Mutations in a minibinder for a glucose-subfamily PTS IIA component

The starting design was a 73-residue minibinder that rested its second and fourth helices, along with one loop, against the IIA component of a glucose-subfamily phosphotransferase system (PTS) from Bacillota. All structures and outcomes described here were computed, and none was tested experimentally.

Target sequence: MCGEIRDLSDVPDDIFSTKIMGDGFMILPENGEVFSPVDGVVKNIFSTKHSIMIETKDKREILIHLGIDTVSLKGEGFEAFIDTGDIVDKGQLIAKMDLDFIKENNKSIAVPIIFTNLNEDEFIYFKTHKKVKACKENVVQIHKNK

Starting design: SPRRIIRRLVRRYHRQQRDIFFLLRDLRFLVLREGMSARNVERIALPLVTPDEAVIVRIFFRRFRRQYGLPDQ

Co-folded model of the target and the binder:
Amino acid sequence: MCGEIRDLSDVPDDIFSTKIMGDGFMILPENGEVFSPVDGVVKNIFSTKHSIMIETKDKREILIHLGIDTVSLKGEGFEAFIDTGDIVDKGQLIAKMDLDFIKENNKSIAVPIIFTNLNEDEFIYFKTHKKVKACKENVVQIHKNK
Amino acid sequence: SPRRIIRRLVRRYHRQQRDIFFLLRDLRFLVLREGMSARNVERIALPLVTPDEAVIVRIFFRRFRRQYGLPDQ
Repeated sequence: MCGEIRDLSDVPDDIFSTKIMGDGFMILPENGEVFSPVDGVVKNIFSTKHSIMIETKDKREILIHLGIDTVSLKGEGFEAFIDTGDIVDKGQLIAKMDLDFIKENNKSIAVPIIFTNLNEDEFIYFKTHKKVKACKENVVQIHKNK
Repeated sequence: SPRRIIRRLVRRYHRQQRDIFFLLRDLRFLVLREGMSARNVERIALPLVTPDEAVIVRIFFRRFRRQYGLPDQ
């Protein structure tokens, strides 16, 4: 996904800033094309297509949430090209968001990307406010620092 | 009754049409602030949510138990 990397705490909502589902980062997308951040298998996708979970070979679980509070759109504005069980490559196009539609409905287009099963001594490292092409840059890293 | 309280929260969450994370915040509140058993809250909530939601709820409680030093199932 092409866009700008932001800290989870940049959203005023305490849901993401408290890391209720894990550490991660957020993309403010430039366009609605959603690419897998990792190689893996689609573990789950909501019927409304706004929430996708991918599991890596080493069993990392990555939750990709398309927009914030977007479940109420009931799938409108989202298109998915993958289903549960599909194998995906890093940089593969997996979904599309209609950014204009989402904004017209007063929803945030921010995309939280959450690592739900990091070990206690692990955290996510990234450079904030950097524009990235999600499929082609290794700007997000898992670090150990206890 | 914990069952009745949890049922009301899930019904309110479905009525409000909010992201699943809002339900998780309320469930966390019941455990941390109201002293309910995490295991019981999970057990009671799981049949009340959709299959998609249940995936997320299970992950949340797995994380929650690790975060607060509670035993895994």

The binder's loop, carrying Gln17, Arg18 and Asp19, lay against target residues Asp69 to Ser72. Helix 2 covered target Ile15, Phe16, Ile20 and Met21, while helix 4 reached across to target Phe46 and Thr116. Each mutant of the binder was compared with the reference, the best design up to that point.

Gln17→Ser + Leu24→His changed a loop residue lying on target Ser72 and a helix 2 residue lying on target Ile20 and Met21. The mutant was predicted to be a much weaker binder. Ser17 gained a hydrogen bond to target Lys74, but His24 moved from Met21 toward Ile15, and binder Arg18 lost its salt bridge to target Asp69. A polar ring may have suited that hydrophobic patch poorly.

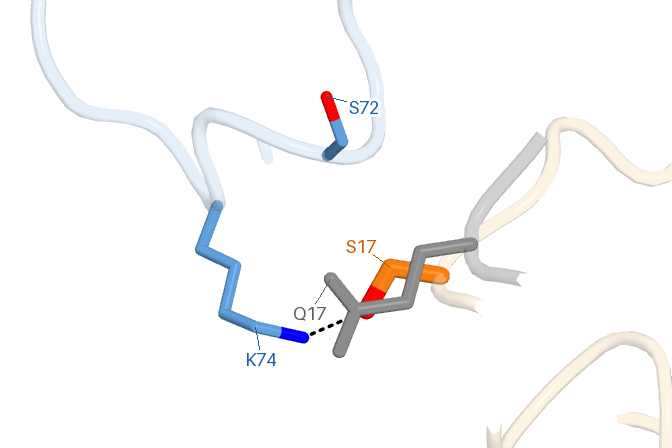
Gln17→Ser beside target Ser72 and Lys74, with the old side chain in gray, the new one in orange and target residues in blue. Only one of the repeated predictions is pictured each time, with dashes for its possible hydrogen bonds; a bond that most other predictions lack is treated as absent in the text.

Asp52→Val + Arg63→Phe altered helix 4, where Asp52 touched target Phe46 and the Ser47 backbone, and Arg63 hydrogen-bonded to the backbone of target Lys19, Met21 and Thr116. The mutant was expected to fall far short of the reference, and no reliable binding mode emerged. Neither new side chain could form hydrogen bonds, a plausible cause.

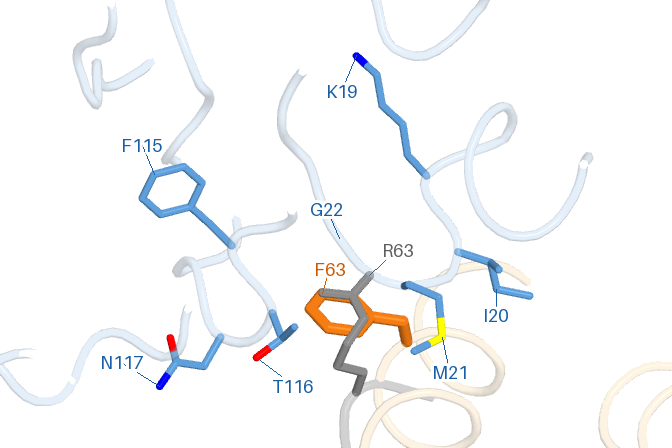
Arg63→Phe near target Lys19 to Gly22 and Phe115 to Asn117.

Asp19→Gly + Leu24→Phe replaced the leucine again, along with an aspartate that hydrogen-bonded to the backbone of target Asp69, Thr70 and Val71. The predicted result was a loss in affinity. The binder shifted, Gly19 made no lasting contact, and Phe24 settled on target Ile15 and Ile20. Binder residues 17 and 18 also let go, suggesting that the loop had lost its anchor.

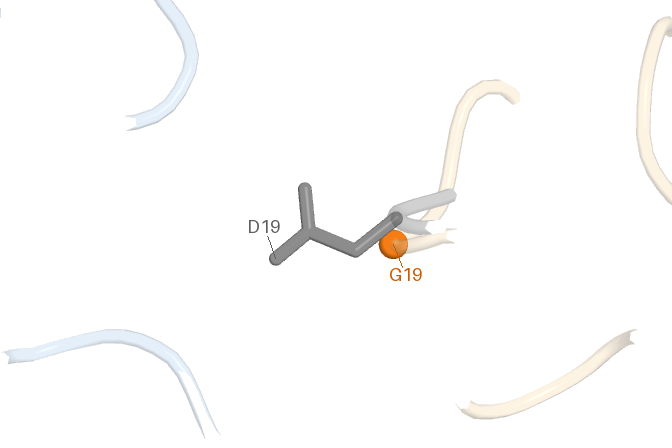
Asp19→Gly, with the old binder superimposed on the new pose and no target residue near enough to draw.

Asp19→Leu + Asp52→Ser exchanged both aspartates that bonded to target backbone. The mutant was modelled as engaging the target less tightly than the reference. Leu19 lay against target Phe16, His65 and Asp69, and Ser52 hydrogen-bonded to target Asn44 and Ile45. These contacts apparently did not make up for the lost hydrogen bonds.

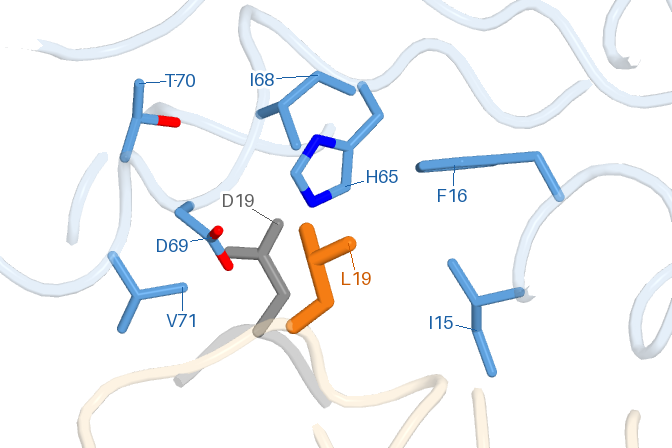
Asp19→Leu among target Ile15, Phe16, His65 and Ile68 to Val71.

Phe21→Gln + Val55→Ile changed a helix 2 ring nestled among target Ile15, Phe16, Met21, Leu63 and His65, and a helix 4 valine on target Asn44. This mutant was the stronger predicted binder and became the reference. Gln21 stayed against Ile15 and Phe16 and hydrogen-bonded to target Asp13, while Ile55 remained on Asn44. Binder Asp19 gained a hydrogen bond to target His65, and binder Gln17 a backbone one to target Ser72. This polar network may have helped, although the two mutations were not separated.

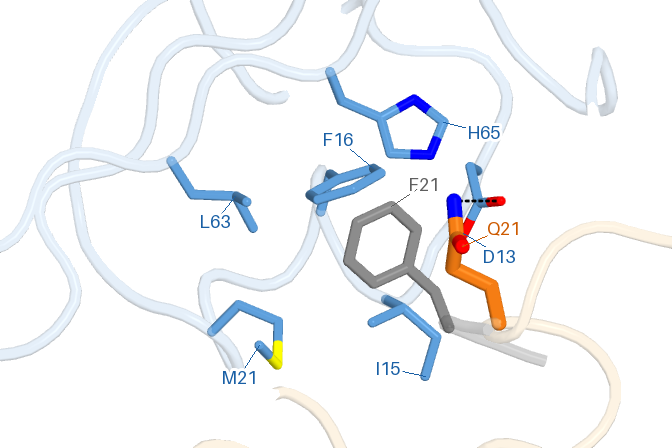
Phe21→Gln among target Asp13, Ile15, Phe16, Met21, Leu63 and His65.

Arg18→Gly + Ile59→Val removed the arginine paired with target Asp69 and shortened a helix 4 residue seated on target Met21, Met53 and Thr116. Binding was expected to fall well below that of the reference. Gly18 only grazed target Val71, and Val59 no longer reached Met53. The lost salt bridge, the looser packing or both could have been responsible.

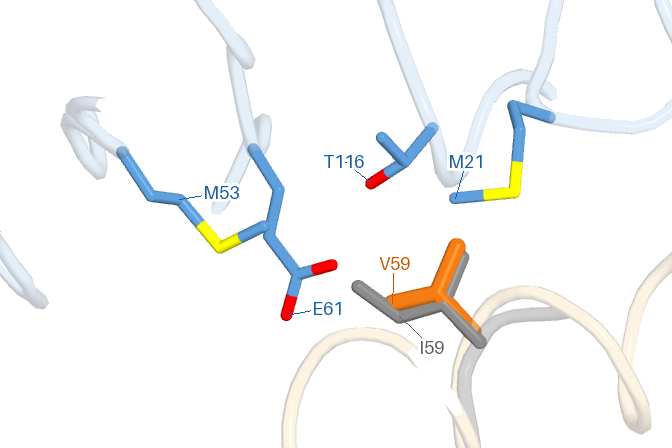
Ile59→Val near target Met21, Met53, Glu61 and Thr116.

Asp19→Gly alone removed the side chain bonded to target His65 and the backbone of Asp69 to Val71. The computed outcome was a large loss in affinity, with no dependable placement of the binder. This single change pointed to Asp19 as an anchor, its carboxylate probably accepting hydrogen bonds from backbone amides despite the nearby negative charge of target Asp69.

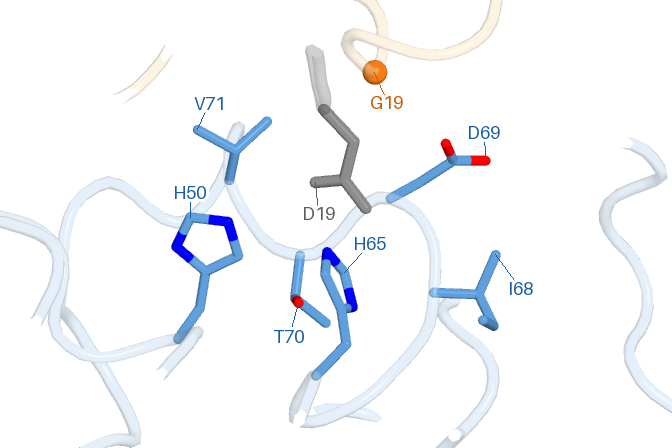
Asp19→Gly near target His50, His65 and Ile68 to Val71.

Ile6→Val + Gln67→Arg changed a helix 1 residue with no stable target contact and a helix 4 residue that brushed target Thr18, Lys19 and Ile20. The mutant was predicted to bind more tightly, and both mutations were carried forward. Arg67 hydrogen-bonded to the Thr18 backbone, while Val6 stayed out of the interface. The arginine's longer reach was the likelier explanation, though it was not tested alone.

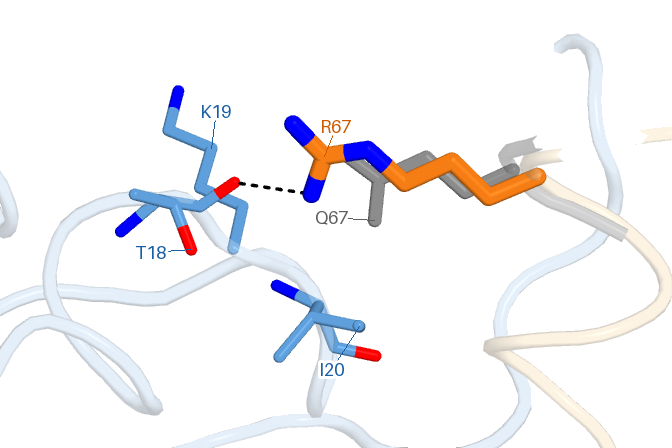
Gln67→Arg beside target Thr18, Lys19 and Ile20.

Gln21→Leu replaced the amide that by then hydrogen-bonded to target Asp13 and His65. The mutant was a far weaker binder in the prediction. Leu21 still touched target Asp13, Ile15 and Phe16 but formed neither hydrogen bond, and the binder's loop lost bonds too. The site thus appeared to reward polar bonding over hydrophobic contact alone.

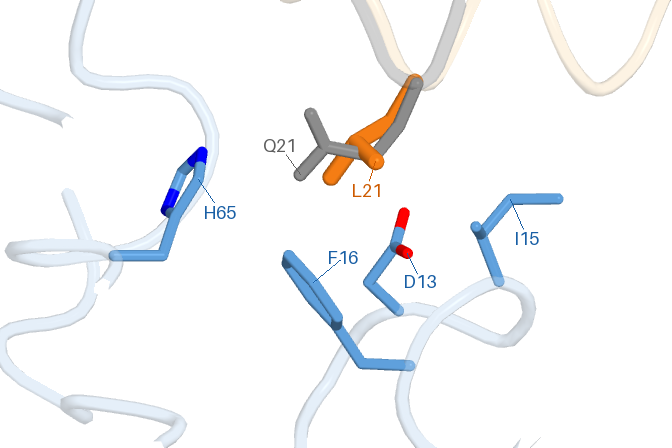
Gln21→Leu among target Asp13, Ile15, Phe16 and His65.

Gln17→Ile + Asp19→Gln changed the residue whose backbone bonded to target Ser72 and the aspartate held by target His65 and Asp69 to Val71. The mutant was expected to trail the reference by a wide margin, and its position on the target was uncertain. A longer, neutral amide probably could not stand in for the carboxylate, though Ile17 may have contributed.

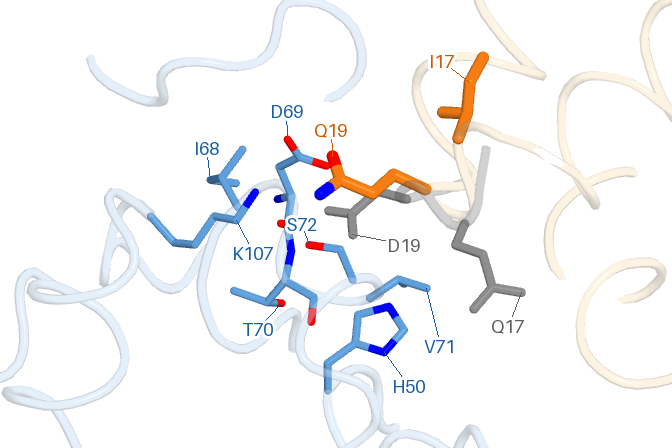
Asp19→Gln + Gln17→Ile, superimposed on the earlier design's pose, near target His50, Ile68 to Ser72 and Lys107.

Arg18→Met + Arg62→Lys replaced the loop's partner for target Asp69 and a helix 4 arginine that bridged to target Glu61 and the Thr116 backbone. Predicted affinity dropped sharply. Met18 scarcely reached target Val71, and Lys62 made no persistent contact. Positive charge alone seemed unable to reproduce the contacts of arginine's broad guanidinium group at position 62.

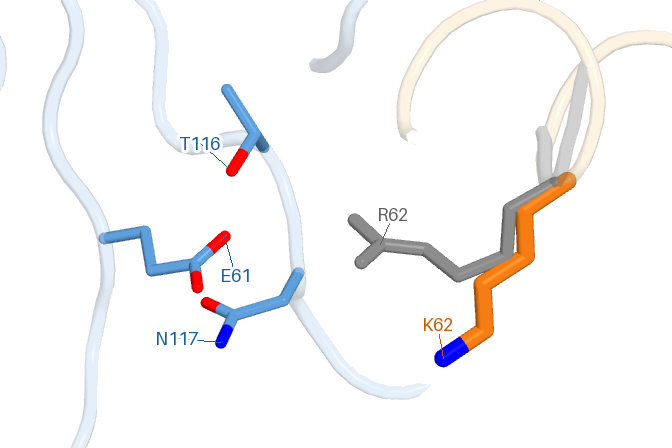
Arg62→Lys near target Glu61, Thr116 and Asn117.

Asp19→Glu + Ile59→Glu lengthened the loop's anchor and placed an acid where isoleucine had rested on target Met21, Met53 and Thr116. The mutant was computed to engage the target far less tightly, with no trustworthy pose. Burying a charge against methionines and near target Glu61 was probably costly, and the longer acid at 19 may have added strain.

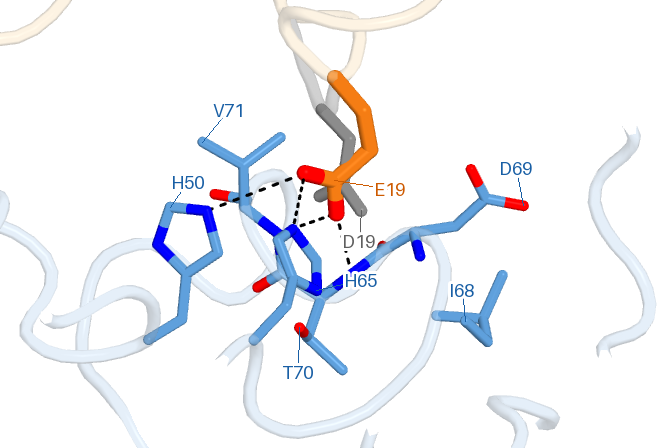
Asp19→Glu near target His50, His65 and Ile68 to Val71.

Phe64→Leu reduced a helix 4 side chain lying on target Ile20. The mutant was the stronger predicted binder and became the reference. Leu64 also lay on Ile20, so the contacts did not explain the gain.

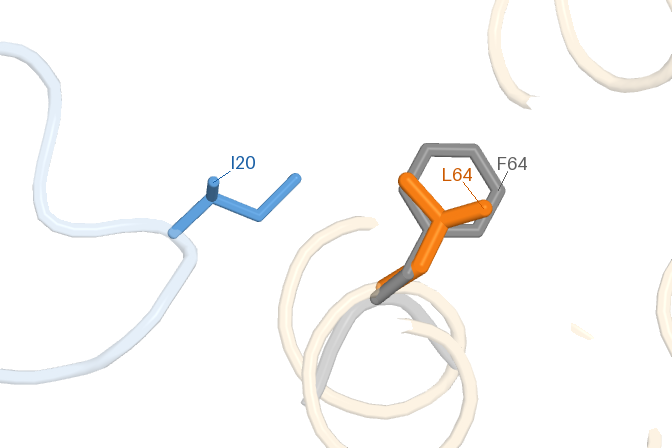
Phe64→Leu beside target Ile20.

Arg25→Glu + Arg62→Leu removed the salt bridges from helix 2 to target Asp13 and Asp14 and from helix 4 to target Glu61. The mutant was expected to fall far short of the reference. Glu25 sat close to the like charge of Asp14, and Leu62 had no regular partner. Repulsion probably compounded the loss of charge pairing.

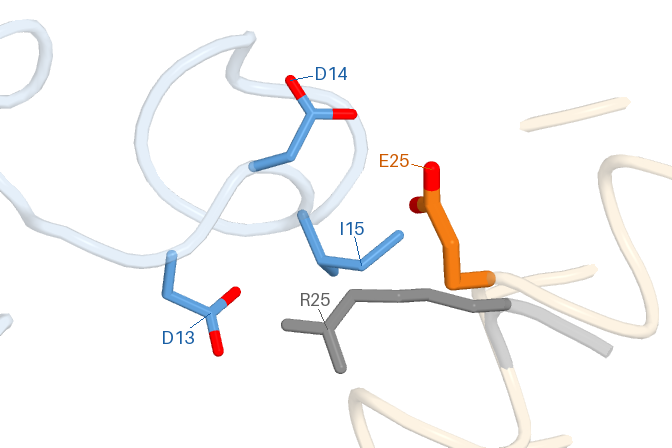
Arg25→Glu near target Asp13, Asp14 and Ile15.

Ile59→Ala + Arg62→Asn shortened the neighbors that covered target Met21, Met53, Glu61 and Thr116. A large loss in affinity was predicted. Ala59 only skimmed those residues and Asn62 held no consistent contact, suggesting that both were too short for this surface.

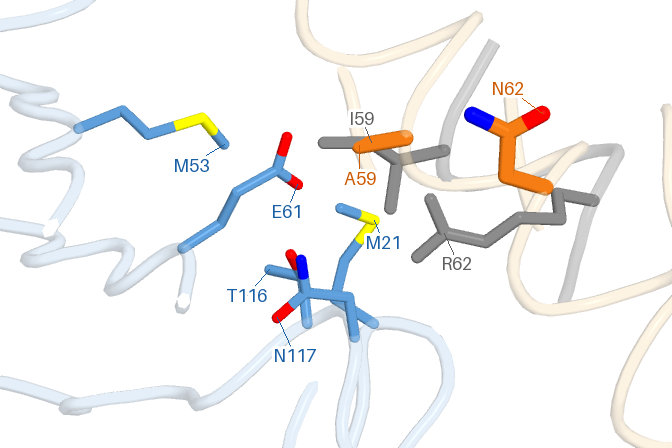
Ile59→Ala + Arg62→Asn near target Met21, Met53, Glu61, Thr116 and Asn117.

Asp19→Glu + Ile55→Val extended the loop's acid at target His65 and Asp69 to Val71 and restored the original valine opposite target Asn44. The mutant was modelled as binding much less tightly. Glu19 kept the aspartate's hydrogen bonds, but binder Gln17 lost its bond to target Ser72, and Val55 made only marginal contact with target Asn44 and Met53. The extra methylene may have displaced the loop, or the smaller valine may have loosened helix 4.

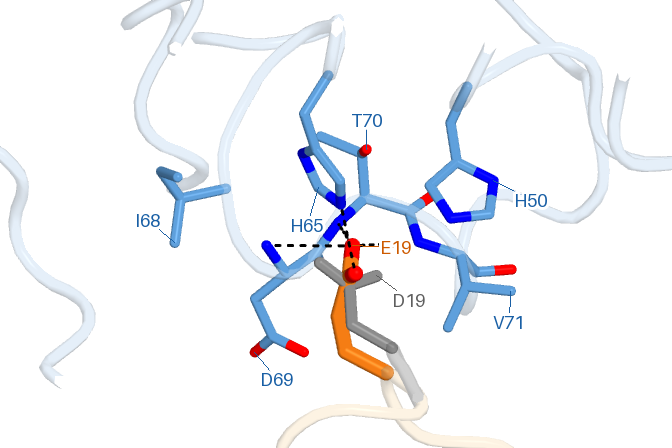
Asp19→Glu near target His50, His65 and Ile68 to Val71.

Asp19→Met + Leu24→Val made the loop's anchor nonpolar and trimmed the leucine then resting on target Ile15. The mutant was a much weaker predicted binder and could not be placed reliably. Methionine's inability to replace the aspartate's hydrogen bonds was the likely main cause.

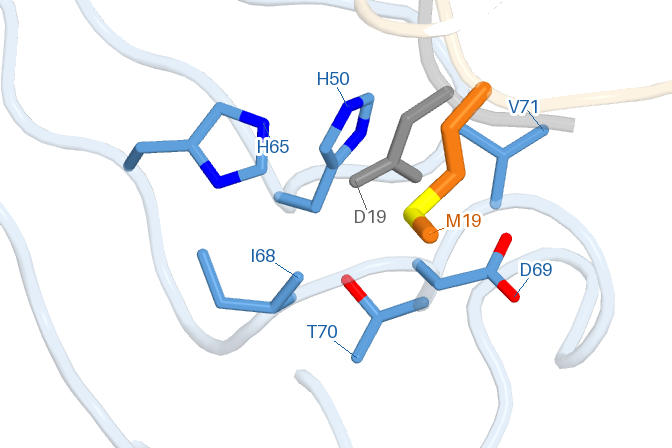
Asp19→Met, superimposed on the earlier design's pose, near target His50, His65 and Ile68 to Val71.

The best design overall carried Ile6→Val + Phe21→Gln + Val55→Ile + Phe64→Leu + Gln67→Arg. It was predicted to bind far better than the starting design, with a confidently modelled interface.

Final design: SPRRIVRRLVRRYHRQQRDIQFLLRDLRFLVLREGMSARNVERIALPLVTPDEAIIVRIFFRRLRRRYGLPDQ

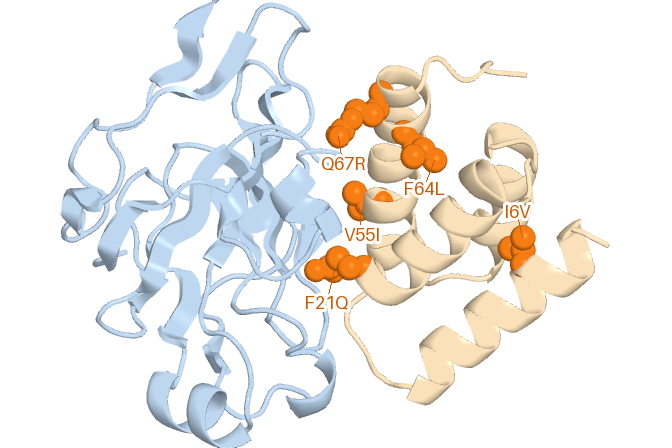
The final complex, with the target in pale blue, the binder in pale orange and side chains that differ from the start as orange spheres.

For this target, the predictions favored a hydrophobic center ringed by precise polar contacts. The clearest preferences were for aspartate at binder position 19, facing target His65 and the Asp69 to Val71 backbone, and glutamine at 21, linking target Asp13 and His65. At the center, binder Leu24, Ile56, Ile59, Phe60 and Leu64 covered target Ile15, Ile20, Met21, Phe46 and Met53, with Ile55 alongside on target Asn44. Evidence from paired mutations supported arginines at binder positions 18, 25 and 62 for the target's acids, and at 63 and 67 for its exposed backbone. The predictions argued against any tested replacement of Asp19, leucine at 21, a smaller or charged residue at 59, an acid at 25, and giving up those arginines, even for lysine at 62.